The target is a metallopeptidase family protein from Eubacteriales, and this sequence may be a single domain of it: MVSLARFREITGDMMDELPEAFFRELNNGVIVQEYARPHPRGVADDLYILGEYTRSPNFGRGITLYYGSFVRMMEDADEEQVTRRIREVLRHEFRHHLESLSGERGLEIEDEIFLARYLQSHGRA

The binder is a nanobody (VHH), with this starting sequence: QLQLVESGGGLVQAGGSMRLSCAASRNPSIKYFGWHRQAPGKQRELVAKIIDGEAGYADSVKGRFTISRDNTKNTVYLQMNSLKVEDTAVYYCAARLPKKQRFYWGQGTQVTVSS

A model of the two together, with the target as the first chain:
């Protein structure tokens, strides 16, 4: 795993590589939070939110990465593995943003399917 | 890299006033300054922004807070009047450089409004 400071640096470099168009209406930018964010529908302390797209009529749109969640789920990963995962999570959250701007819901549906499968694996005998 | 240092936070009674400052470690070319805040248990939210001298505010602070910028000092200010207990949060300065997509963040300054 990498330090919080290194995680923020990696994330910043990735953002600077993305096209400016991706940041349209992303008023709150991308924020790295130090704390872990357990998934509210997790049942076994094994489901954490790594990234989250938020939108609010009053405060705009933003992406949050939860460094603590990465620590909980990827403690043994090296920097290259963490970098790949950050890229995957960022791309996922930017797709939410782009779909929200266009009115599509494709990734929201995929997230619900994943959660349904997770709950089945933990709630069915 | 660009460093932002906030100052001016502390304890204040409800109805009071406070001014936050944020100094950038270098010049030139800060396109955007903003103030965000994060209350316990909540997501970080935009409070005020200034781009090319045009200010914008969250609805919850309009009429009470004023953002201003001193380009000669590369410093942004947040004047907070008529403070309420719900304004209690850590306040973060944010900046963007031209042609950079990332936000640069300060370490934050605590504002506590007591009744």

Residues are numbered sequentially along each chain, without an antibody numbering scheme. The site on the target combines an acidic helical stretch (D13, D16 and E20, with F23 nearby), a loop and strand running from L26 to Y35, and another loop bearing N58 and F59. The starting nanobody lays CDR3 against the helical stretch, its framework along the strand, and CDR2 beside target F59. All structures and outcomes here are computed predictions, not measurements, and real binding may differ.

What happens when R96W, L97P and Q101R enter CDR3 together?

The variant comes out far behind in the prediction, so the starting design remains the template, the best design so far on which each variant is built. Binder R96 and L97 have no consistent target partners, whereas Q101 nestles among target M15, D16, E20 and F23. The mutated nanobody cannot be placed reliably, and no single mutation can be blamed.

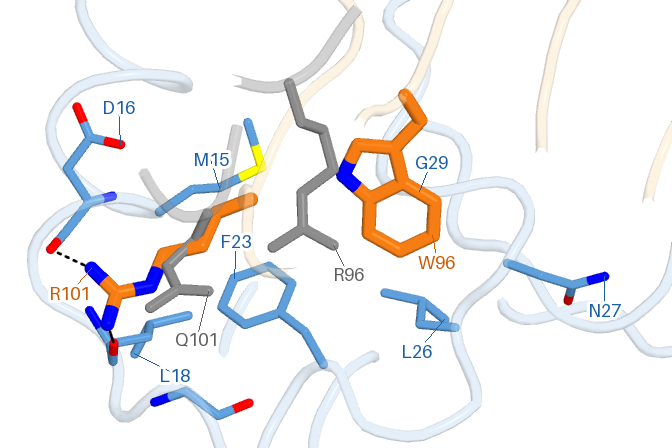
Q101R and R96W are shown near target D16, E20, F23 and N27, with old side chains in gray, new ones in orange and target residues in blue. These views use one predicted model apiece and draw its polar contacts as dashes; the discussion ignores those that don't recur across predictions.

How does the nanobody fare with A58M in CDR2 and R102G in CDR3?

It underperforms badly in silico and is set aside. In the template, A58 rests against target F59, while R102 forms salt bridges with target D13 and D16 and hydrogen-bonds to the backbone of G12. Glycine removes that charged side chain, a plausible reason why the variant finds no convincing position, though the bulkier methionine may contribute.

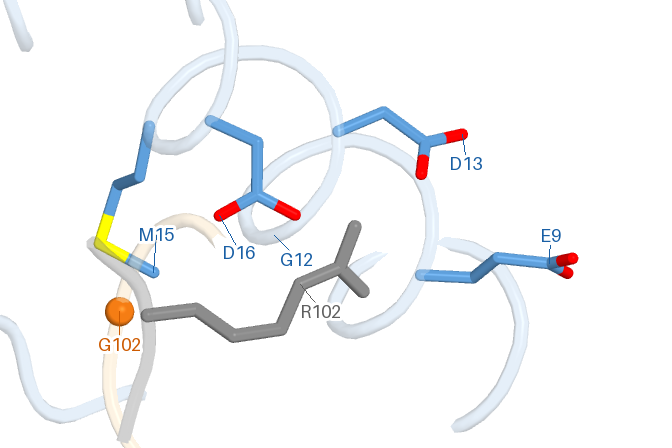
R102G is shown with target G12, D13 and D16, with the variant laid onto the earlier design's pose.

What does Y32W, in CDR1, do alone?

It comes out ahead in the prediction and becomes the template. Either ring only grazes target N27, so the local contact does not explain the gain. The pose shifts, however: framework Q38 moves its hydrogen bond from target Q33 to E34, and framework Q43 leaves target E52 to lie against Q33 and bond to the backbone of Y35.

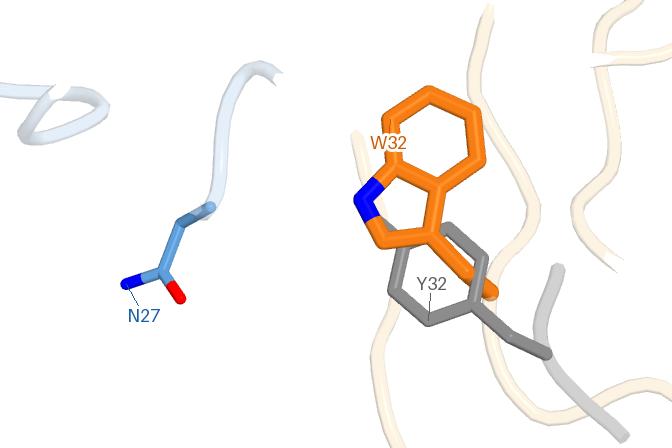
Y32W is shown beside target N27.

What if CDR3 takes R96F and K100M?

The prediction puts this variant far behind, and the template stands. Binder R96 lightly brushes target F23, as binder K100 does target D16. With hydrophobic replacements, no dependable complex emerges. Removing positive charge beside an acidic surface may cost more than such faint contacts suggest.

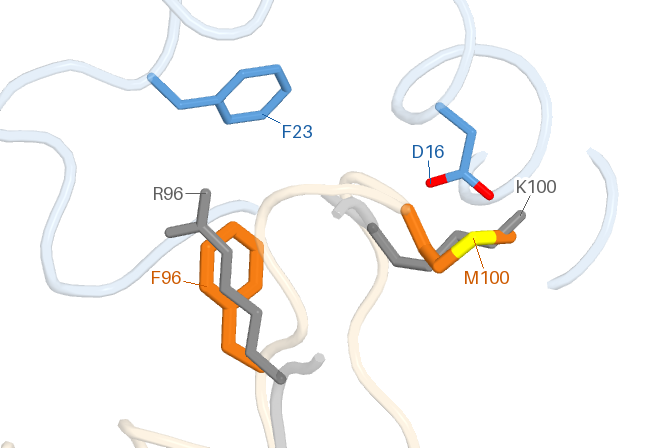
R96F and K100M are shown near target D16 and F23, with the variant overlaid on the earlier design's pose.

Where does A58M lead when paired with F103V?

It leads to heavy underperformance in silico, and neither mutation is kept. The template's F103, in CDR3, spreads across target N28, G29 and I31, a surface that valine is probably too short to cover. But the variant's placement is uncertain, and A58M again alters the contact with target F59, so either could be responsible.

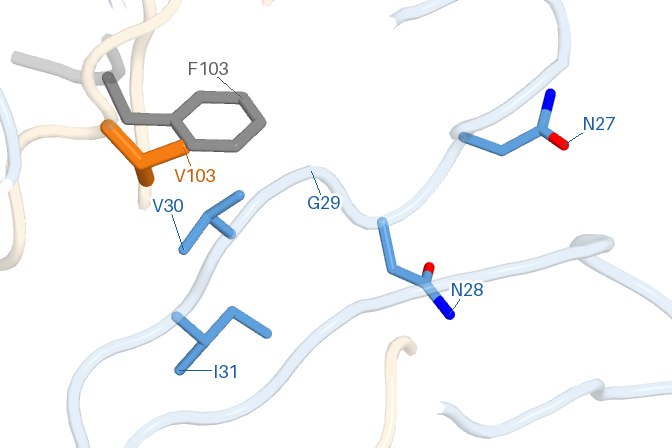
F103V is shown with target N28, G29 and I31.

What comes of K49F in CDR2 with P98N in CDR3?

This pair falls far behind in the prediction and is dropped. Binder K49 lies against target F59 and hydrogen-bonds to its backbone, while binder P98 has no regular partner. A phenylalanine side chain cannot donate that bond, and replacing proline may loosen CDR3. Either might explain why the model cannot settle on a complex.

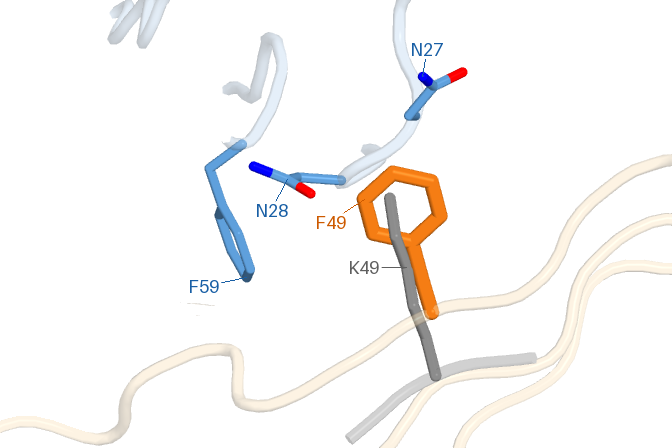
K49F is shown near target N27, N28 and F59.

How do G56V and Y57F in CDR2 combine with Q101H?

They underperform by a wide margin in silico, leaving the template unchanged. H101 keeps the glutamine's contacts with target M15, D16 and F23 and adds hydrogen bonds to target E20 and the L18 backbone. Meanwhile, binder position 56 loses its light touch on target F59, position 57 loses its backbone bond to target N58, and the framework contacts rearrange. More bonds at one position need not improve the whole interface.

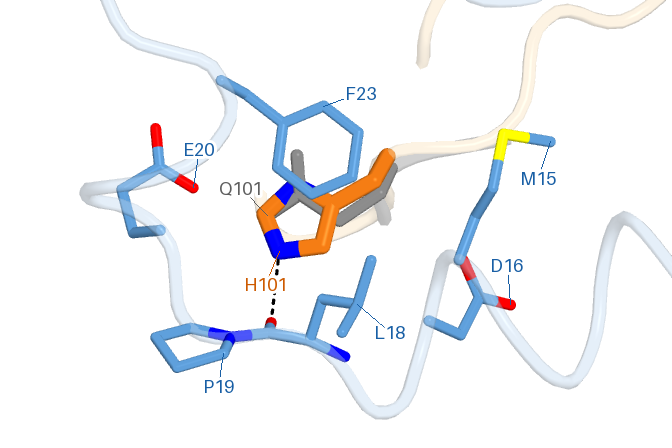
Q101H is shown among target M15, D16, L18, E20 and F23.

What follows from the reversal W32Y together with Q101K?

The variant lands far behind in the prediction and is discarded. The template's Q101 sits against target M15 and F23, but the lysine version has no trustworthy placement. Since this is simply the starting sequence plus Q101K, lysine appears ill suited to this partly hydrophobic spot, despite the acids nearby.

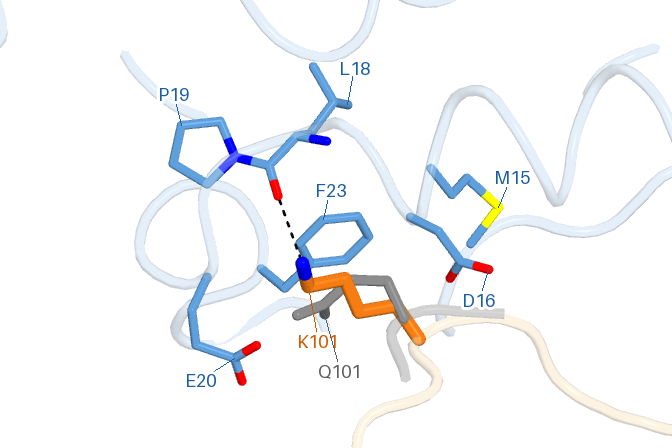
Q101K is shown with target M15, D16, E20 and F23.

And if Q101K comes with G56N, while W32 stays?

This variant also underperforms severely in silico and is not kept. K101 bonds to the backbone of target D16 and L18 and lies along E20 and F23, without the glutamine's contact with M15. Binder N56 makes no lasting contact where glycine skimmed target F59, and the framework loses its bonds to target E34 and Y35. Lysine is the common suspect in both pairings.

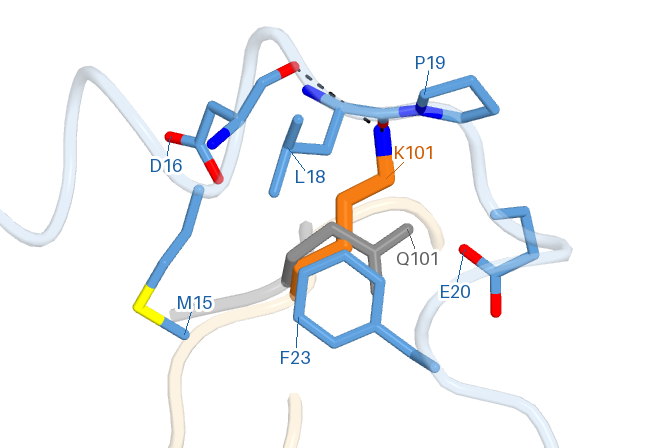
Q101K is shown beside target D16, L18, E20 and F23.

What is the effect of I51Y in CDR2 with Q101Y?

The pair outperforms the template in silico, and both are carried forward. Position 51 stays clear of the target before and after. Y101 rests against target E20 and F23, where glutamine met M15 and F23, and an aromatic ring plausibly suits the neighbouring phenylalanine. Binder R96 also gains a hydrogen bond to the target's N27 backbone, and binder K100 a salt bridge to target D16. The credit cannot be divided between the mutations.

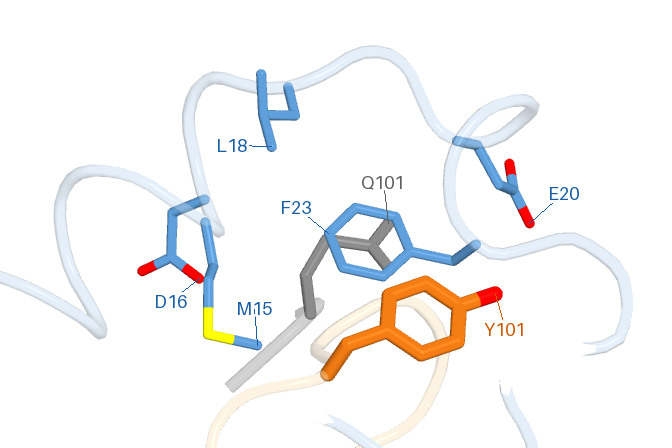
Q101Y is shown with target M15, E20 and F23.

How does the combination of W32Y, G56N and K99G turn out?

It comes out ahead in the prediction and takes over as the template. This time N56 lies against target F59 and hydrogen-bonds to the target's N58 backbone, which glycine did not. Binder Y32 only skims target N27 and N28, and G99 gives up the lysine's faint contact with target E20. Binder K49 gains a bond to the target's F59 backbone, while the K100 salt bridge disappears. A closer CDR2 fit may help, as may a more flexible CDR3.

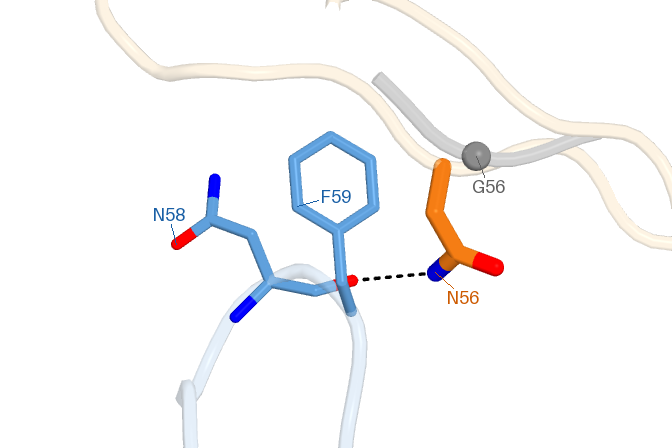
G56N is shown beside target N58 and F59.

What does R102H do by itself?

It drops the design far behind in the prediction, so arginine stays. R102 bridges to target D13 and D16 and bonds to the backbone of G12, whereas the histidine variant cannot be positioned with confidence. Histidine is shorter and mostly uncharged at neutral pH, which suggests that this acidic patch calls for reach and positive charge.

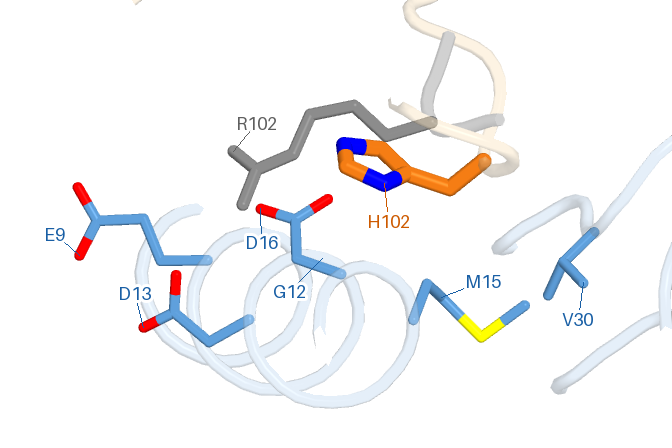
R102H is shown with target E9, G12, D13 and D16.

What happens when R96W and L97P are made in this template?

The variant outperforms in silico and becomes the new template. W96 trades the arginine's hydrogen bond to the target's N27 backbone for close contact with target N27 and G29, where glycine's lack of a side chain may leave room for a broad ring. P97, like the leucine, has no consistent partner but could stiffen CDR3. Binder Y51 now meets target N27, and binder K100 recovers its salt bridge to target D16. The pair's earlier poor showing may therefore reflect the accompanying Q101R or the different background.

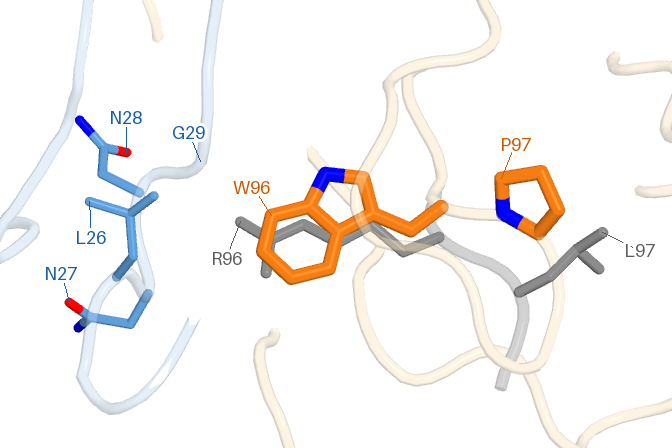
R96W and L97P are shown near target L26, N27, N28 and G29.

How does the design respond to Y32A and F103L?

It comes out far behind in the prediction, and both are rejected. Binder F103 covers target G29, V30 and I31, but leucine only just reaches V30 and I31. A32 loses the tyrosine's slight contacts with target N27 and N28, and binder Y51, W96 and K100 each lose some packing. As with valine, a smaller side chain at 103 seems to fit poorly, though neither was tried alone.

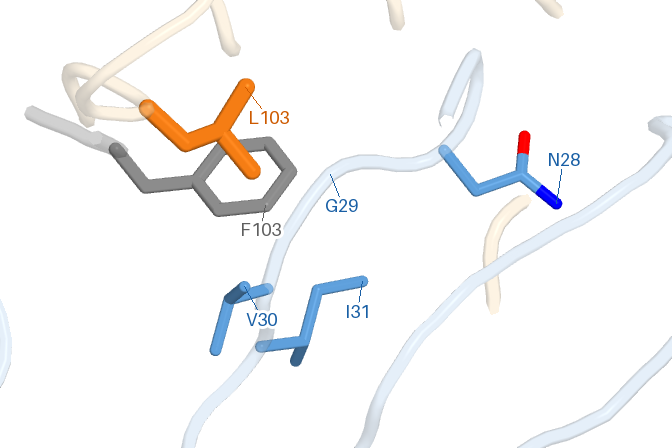
F103L is shown with target G29, V30 and I31.

What about the aromatic exchanges Y51F and F103Y?

Together they underperform in silico, and the template holds. F51 meets target N27 just as tyrosine does. Y103 stays against target V30 and I31 but swaps the G29 contact for a hydrogen bond to the N28 backbone. Binder W96 moves from target N27 to N28, and framework Q38 loses its bond to target E34. The new bond may not repay these adjustments.

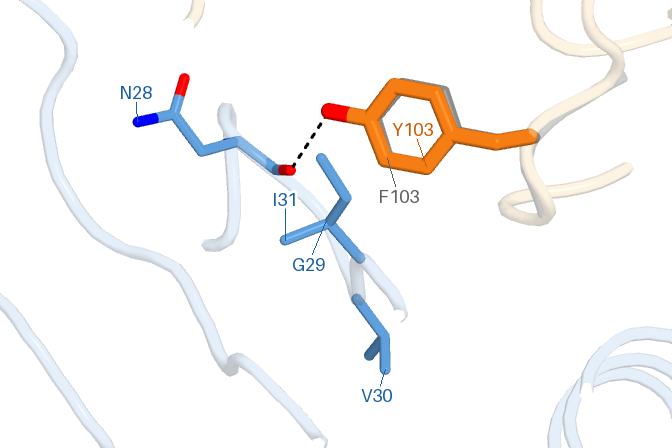
F103Y is shown beside target N28, G29, V30 and I31.

What results from Y32A, Y101R and R102K together?

The variant trails far behind in the prediction and is not adopted. It gives up the Y101 ring, which lies against target E20 and F23 and hydrogen-bonds to E20, along with the lightly engaged Y32. Lysine at 102 keeps the charge but lacks the forked group that arginine offers target D13 and D16. With no credible complex to inspect, the cause stays open.

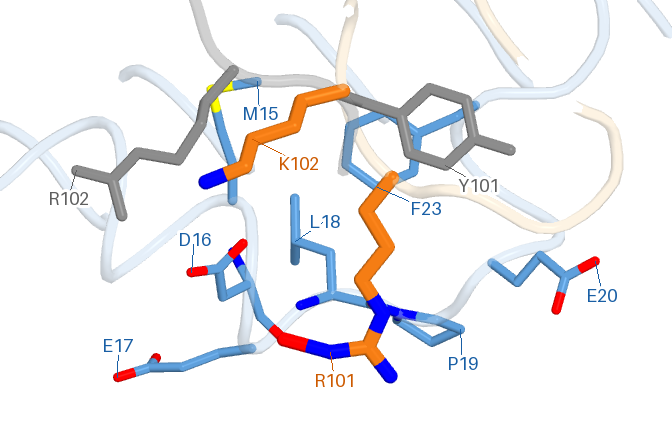
Y101R and R102K are shown near target D16, E20 and F23.

Where do Y32Q and K100N leave the design?

They leave it underperforming greatly in silico, so neither is retained. The template's K100 lies against target D16 and pairs with its charge, which neutral asparagine cannot do. That may be why the variant lacks a well-defined position, although losing the Y32 ring near target N27 could also matter.

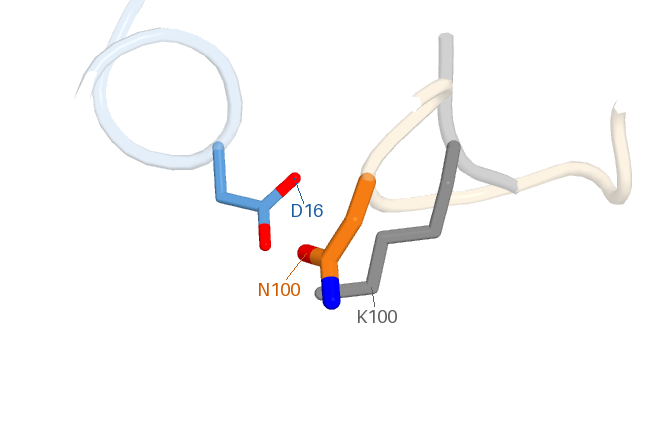
K100N is shown beside target D16, with the variant superimposed on the earlier design's pose.

What does K100S do on its own?

It too comes out far behind in the prediction, and lysine is kept. Serine is short and uncharged, so it cannot form the salt bridge to target D16, and the nanobody's placement becomes unreliable. An earlier variant improved while losing that bridge but keeping K100, so the lysine's charge near the acidic helix may matter more than one fixed pairing.

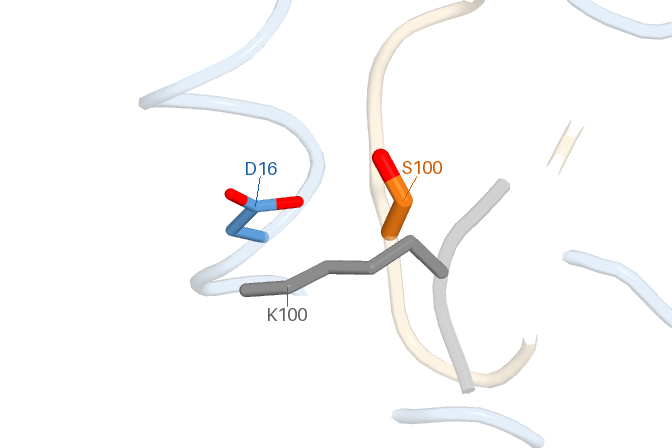
K100S is shown with target D16, with the variant laid over the earlier design's pose.

How do N56H and Y57Q in CDR2 compare with the template?

They come out about level in the prediction, and the template is kept. H56 loses the asparagine's contacts with target N58 and F59. Q57 loses the backbone bond to target N58 and merely brushes F59, from which binder K49 also disengages. The contacts do not explain why so little changes, but these particular ones appear dispensable here.

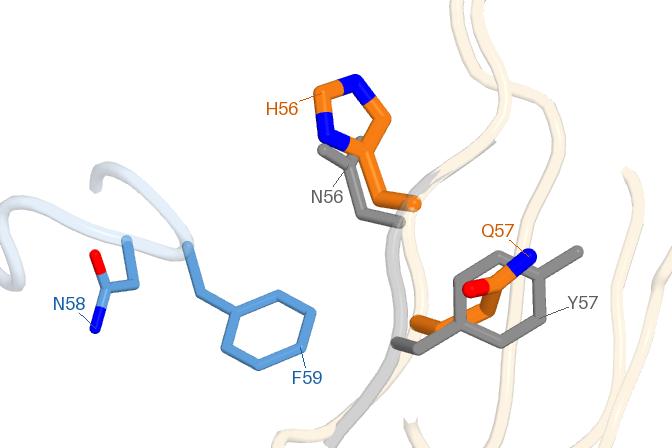
N56H and Y57Q are shown beside target N58 and F59.

The best design overall carries I51Y, G56N, R96W, L97P, K99G and Q101Y, with tyrosine restored at 32. It far outperforms the starting nanobody in silico, and its interface is predicted with confidence.

Its sequence is: QLQLVESGGGLVQAGGSMRLSCAASRNPSIKYFGWHRQAPGKQRELVAKIYDGEANYADSVKGRFTISRDNTKNTVYLQMNSLKVEDTAVYYCAAWPPGKYRFYWGQGTQVTVSS

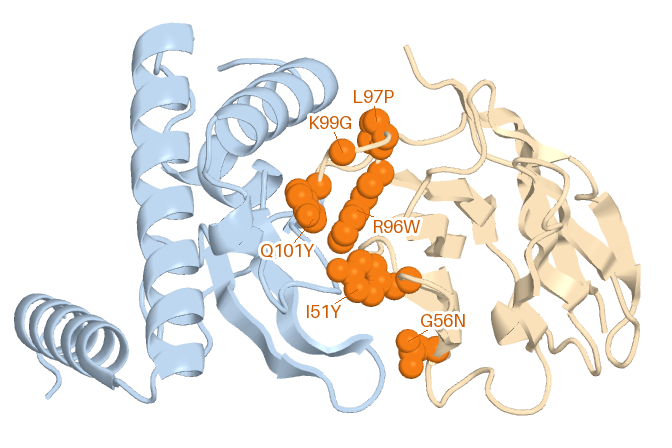
The whole final complex is shown with the target in pale blue, the binder in pale orange and the side chains that differ from the start as orange spheres.

What, then, does this target want from a binder?

The predictions favor a CDR3 with positive charges and aromatic rings in specific places. Lysine at 100 faces target D16, and arginine at 102 spans target D13 and D16. The evidence is clearest for these, since a lone mutation at either is very costly. The favored rings are tyrosine at 101 against target E20 and F23, phenylalanine at 103 over target G29 to I31, and tryptophan at 96, introduced with proline at 97, against target N27 and G29.

Around that core, framework Q38 and Q43 hydrogen-bond to target E34 and Y35, and framework W105 covers target I31. Binder K49, N56, Y57 and A58 meet the target's N58 and F59, with some latitude at binder positions 56 and 57.

The predictions argue against removing the charge at 100 or 102 or adding one at 101. On the less certain evidence of combined mutations, they also disfavor shrinking 103 or placing bulky hydrophobic side chains at 49 and 58.